The target was a GIY-YIG domain-containing protein from Pseudomonadota: MTAARPWYLYLLECRDGNWYAGITNDLDARFEAHAAGRGAKYTRAHPPLRVLASRPYADRASASRAEWQLKRQPRARKLAWLQAQPEV

The starting binder was an antibody Fv: VH: EVQLVQSGAEVKKPGASVKVSCKASGYTFTDYTYHWVRQAPGQGLEWIGGIAAVVLYAFYRRKFQGRVTMTADTSTSTVYMELSSLRSEDTAVYYCARGAGYFRRYLPYWGQGTLVTVSS VL: DVQVTQSPSSLSASVGDRVTITCRSSQSLLGFLGLNYLSWYLHKPGKAPQLLIYEASNRASGVPDRFSGSGSGTDFTLTISSLQPEDFATYYCQQQRQDSSTFGQGTKVEIK

The site combined an N-terminal loop (Arg5, Pro6), a helical face (Asp28, Phe31, Glu32) and strands carrying Tyr8 and Leu49 through Tyr57. Target residues appear unprefixed, while H: and L: mark the heavy and light chains, each numbered sequentially. All structures and binding effects were computed, not measured.

The first mutant changed H:Tyr57 to Thr and L:Phe32 to Asn. The tyrosine had covered Ala3 through Pro6, and the phenylalanine Leu12, Phe31, His34, Pro48 and Val51. With these changes introduced, predicted affinity fell sharply. No reliable pose emerged, plausibly because small polar groups could not replace two broadly packed rings.

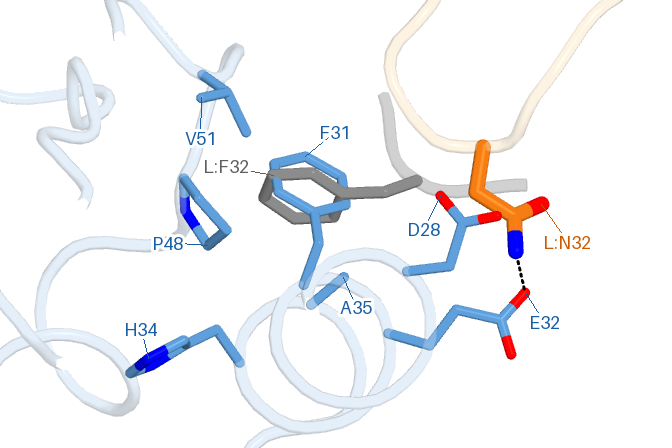
L:Phe32 to Asn near Phe31, His34, Pro48 and Val51, with the old side chain gray, the new orange and target residues blue. Dashes in these pictures mark polar contacts in a single prediction; a bond that most other predictions lack is treated as absent in the text.

H:Thr30 to His and H:Arg105 to His altered a residue grazing Pro56 and Glu87 and another salt-bridged to Asp28. Modelled binding was about the same, and the starting sequence remained the working design. H:His30 brushed Arg55, while H:His105 hydrogen-bonded to Asp28, perhaps compensating for the bridge.

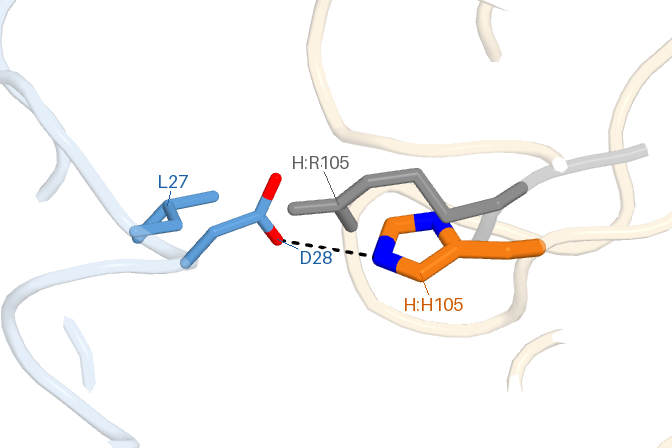
H:Arg105 to His beside Leu27 and Asp28.

H:Ala52 to Glu and H:Tyr102 to Phe replaced an alanine touching Pro6 and a tyrosine against Tyr8 and Pro56. Predicted affinity rose, and this mutant became the working design. H:Glu52 packed against Tyr8 and hydrogen-bonded to it, while H:Phe102 retained Pro56. A carboxylate suits a tyrosine hydroxyl, though neither change was tested alone.

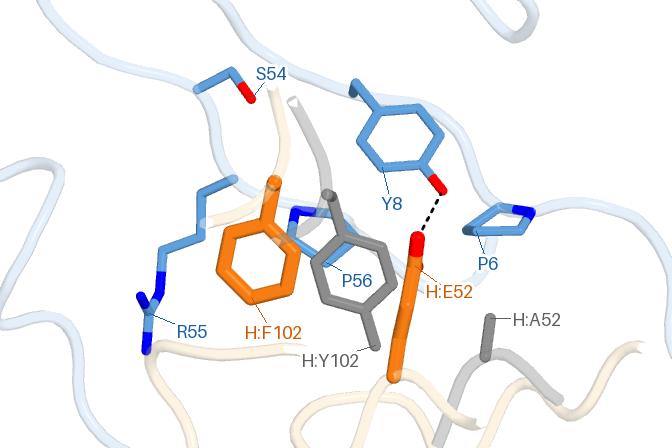
H:Ala52 to Glu and H:Tyr102 to Phe near Pro6, Tyr8 and Pro56.

H:Phe102 to Leu and H:Arg105 to Ser altered the partners of Pro56 and Asp28, respectively. Binding was predicted to deteriorate greatly. The complex could not be modelled reliably, possibly because a ring and a salt bridge were removed together.

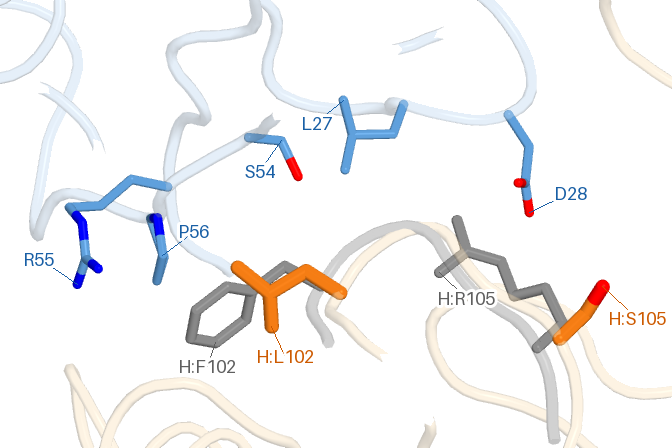
H:Phe102 to Leu and H:Arg105 to Ser near Asp28 and Pro56.

H:Asp31 to Arg and H:Arg105 to Tyr replaced residues salt-bridged to Arg55 and Asp28, respectively. The computed binding outlook was negative. H:Arg31 reached Gln85 and the Gln83 backbone, and H:Tyr105 hydrogen-bonded to Asp28. These contacts apparently did not repay the lost charge pairs.

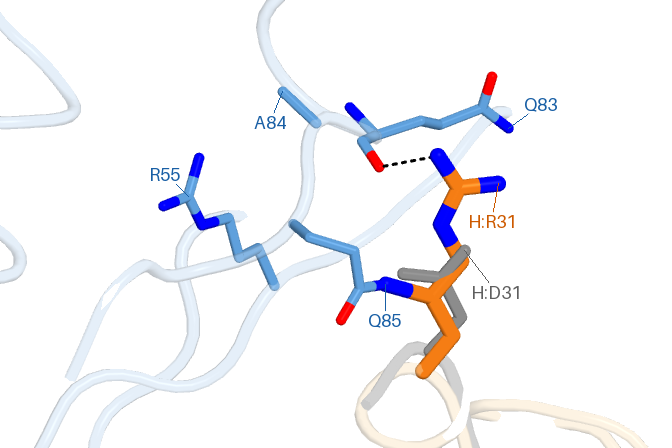
H:Asp31 to Arg near Arg55, Gln83 and Gln85.

H:Asp31 to Glu and H:Phe102 to Leu revisited the Arg55 bridge and the Pro56 contact. With both introduced, predicted affinity fell. H:Leu102 still touched Pro56, but H:Glu31 found no stable partner, suggesting that the bridge depended on length as well as charge.

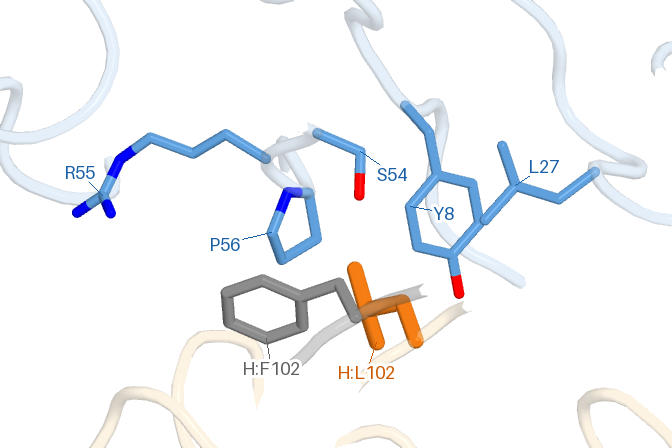
H:Phe102 to Leu near Ser54, Arg55 and Pro56.

H:Tyr57 to Asp and L:Phe32 to Arg replaced the rings lying on Ala4 through Pro6 and on the patch around Phe31 and Val51. Modelled binding was much weaker. No dependable pose was found, consistent with these surfaces preferring aromatic packing to polar or charged groups.

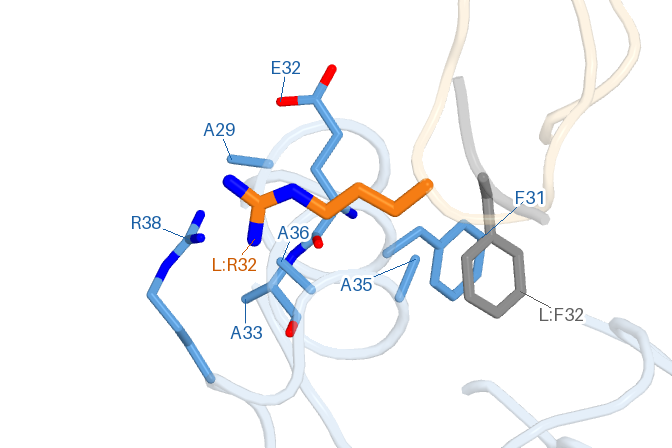
L:Phe32 to Arg, overlaid on the earlier pose, near Phe31, Glu32 and Ala35.

H:Val54 to Thr accompanied L:Gln98 to Lys. The valine had touched Pro56, and the glutamine had hydrogen-bonded to Tyr8, the Leu27 backbone and, through its own backbone, Asp28. Predicted affinity dropped. H:Thr54 kept Pro56, but L:Lys98 disengaged, a loss that probably outweighed new salt bridges from L:Arg97 to Asp28 and Glu32.

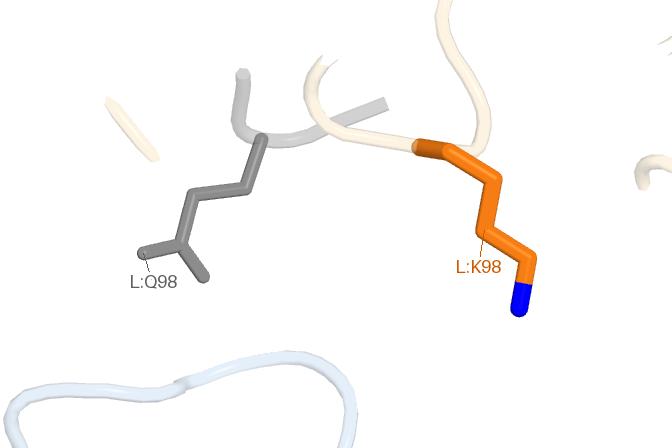
L:Gln98 to Lys, with the earlier binder overlaid on the new pose.

H:Gly101 to Asn and L:Gly31 to Ile added side chains where neither glycine had a lasting contact. Binding was predicted to improve, and both were carried forward. H:Asn101 remained unengaged, whereas L:Ile31 lay against Asp28, Phe31 and Glu32. Elsewhere, L:Arg97 bridged to Glu32 and H:Phe103 reached Leu52. Fuller coverage of the helix may have helped, although the changes were not separated.

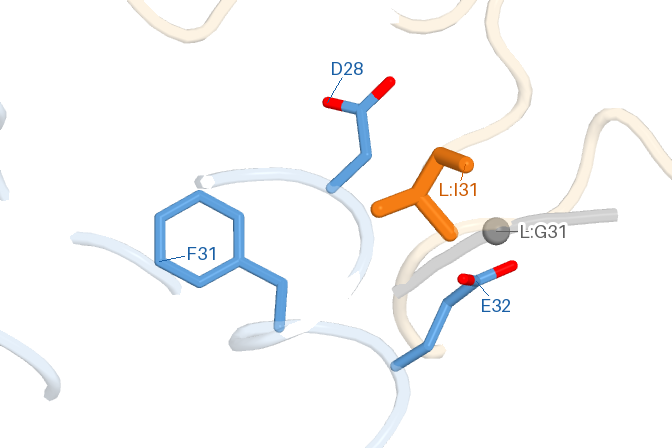
L:Gly31 to Ile beside Asp28, Phe31 and Glu32.

H:Arg105 to Tyr and L:Gly34 to Ile replaced the arginine paired with Asp28 and a glycine without a regular partner. The computed outlook was unfavorable. H:Tyr105 only skimmed Leu27, and L:Ile34 only skimmed Leu49 and Arg50. Losing the Asp28 bridge, along with light-chain contacts to Glu32, was the likely cost.

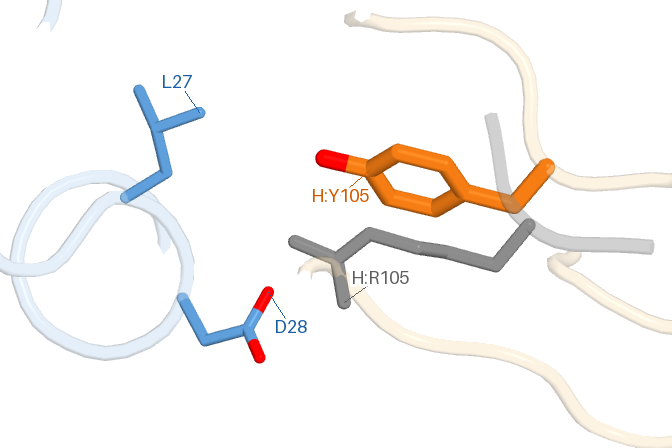
H:Arg105 to Tyr near Leu27 and Asp28.

L:Leu30 to Ser and L:Arg97 to Tyr changed one residue grazing Glu32 and another salt-bridged to it. With these introduced, predicted affinity rose, giving a new working design. L:Ser30 made no persistent contact, but L:Tyr97 rested on Asp28 and Glu32 and hydrogen-bonded to the latter, while H:Phe103 and L:Leu35 gained Phe31. Tyrosine may have suited this helix by offering both packing and a donor, though the serine could also have contributed.

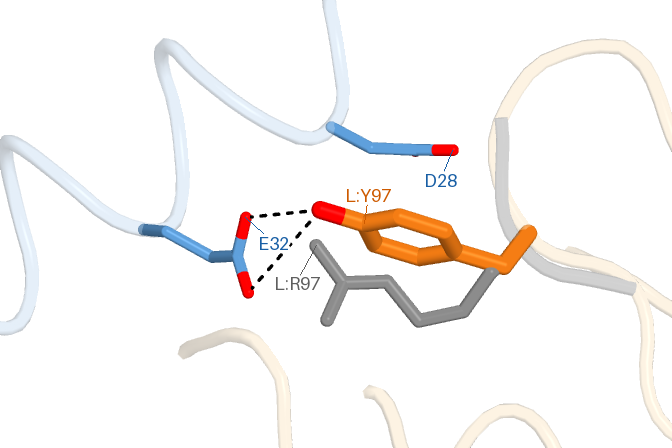
L:Arg97 to Tyr beside Asp28 and Glu32.

H:Phe102 to Tyr and L:Leu33 to Ile altered residues spanning Ser54 through Pro56 and Pro48 through Arg50, respectively. Modelled binding was weaker. H:Tyr102 kept only Pro56 and L:Ile33 only Leu49, suggesting that an added hydroxyl, a shifted branch or both disturbed a close fit.

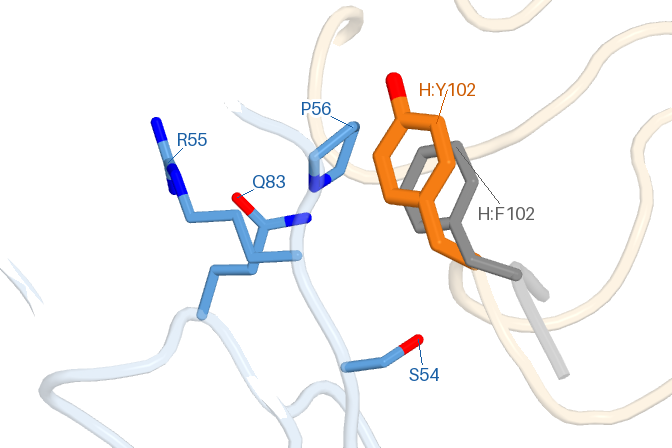
H:Phe102 to Tyr near Ser54, Arg55 and Pro56.

H:Glu52 to Arg and L:Leu33 to Phe replaced the partner of Tyr8 and Pro56 and the leucine on Pro48 through Arg50. Predicted affinity fell steeply. With no credible pose, the cause was uncertain, but charge reversal and added bulk were both candidates.

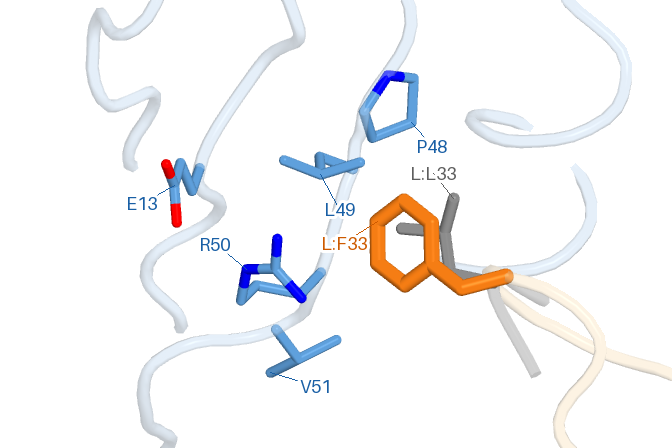
L:Leu33 to Phe near Pro48, Leu49 and Arg50.

H:Phe102 to Leu and H:Phe103 to Ala removed adjacent rings that together covered Phe31 and Val51 through Pro56. Binding was expected to deteriorate severely. The binder could not be placed with confidence, probably because the smaller side chains offered the strand too little surface.

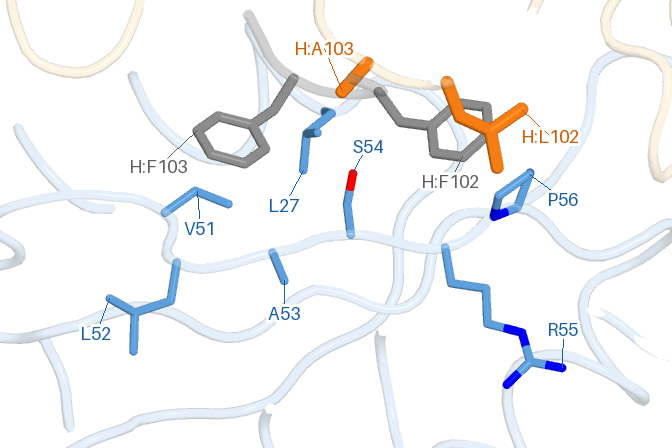
H:Phe102 to Leu and H:Phe103 to Ala beside Val51 through Pro56.

H:Val55 to Met and H:Phe102 to Ile changed a valine touching Pro6, Pro56 and Tyr57 and the ring over Ser54 through Pro56. The computed outlook was strongly negative. No trustworthy pose resulted, perhaps because the space around Pro56 accommodated the longer methionine or the branched isoleucine poorly.

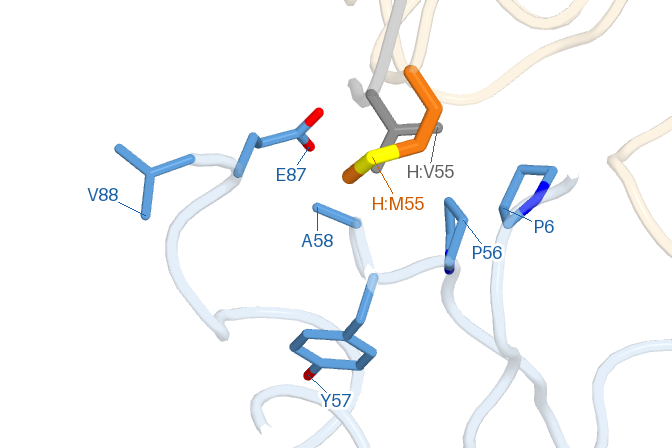
H:Val55 to Met near Pro6, Pro56 and Tyr57.

The best design, predicted to bind far better than the start, carried H:Ala52 to Glu, H:Gly101 to Asn, H:Tyr102 to Phe, L:Leu30 to Ser, L:Gly31 to Ile and L:Arg97 to Tyr: VH: EVQLVQSGAEVKKPGASVKVSCKASGYTFTDYTYHWVRQAPGQGLEWIGGIEAVVLYAFYRRKFQGRVTMTADTSTSTVYMELSSLRSEDTAVYYCARGANFFRRYLPYWGQGTLVTVSS VL: DVQVTQSPSSLSASVGDRVTITCRSSQSLSIFLGLNYLSWYLHKPGKAPQLLIYEASNRASGVPDRFSGSGSGTDFTLTISSLQPEDFATYYCQQQYQDSSTFGQGTKVEIK

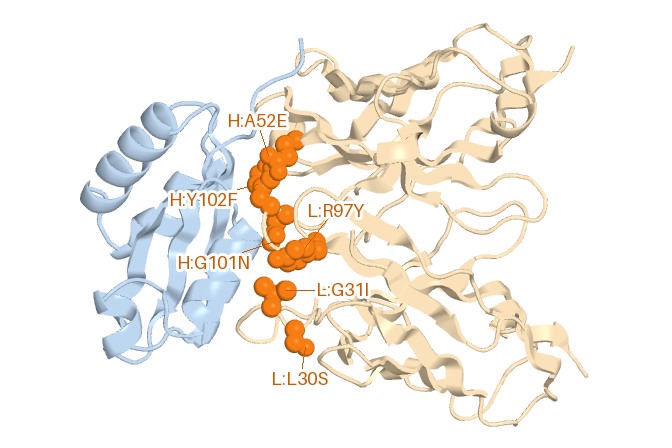
The final complex, with the target pale blue, the binder pale orange and the changed side chains as orange spheres.

Overall, the predictions favored an aromatic core, with phenylalanines at H:102 and H:103 along the strand, L:Phe32 on the Phe31 patch and H:Tyr57 on the N-terminal loop. Aliphatic side chains at H:Val55, L:Ile31 and L:Leu33 extended this packing. Around it, the models favored matched polar partners: H:Asp31 for Arg55, H:Glu52 for Tyr8, H:Arg105 for Asp28 (histidine seemed tolerated), L:Tyr97 for Glu32 and L:Gln98 for Asp26 and Asp28. L:Asp99 paired with Arg5 but was never varied. Although paired changes left individual contributions uncertain, the predictions argued against shrinking the core rings or making them polar, reversing charges at H:31 or H:52, and assuming that conservative replacements were harmless.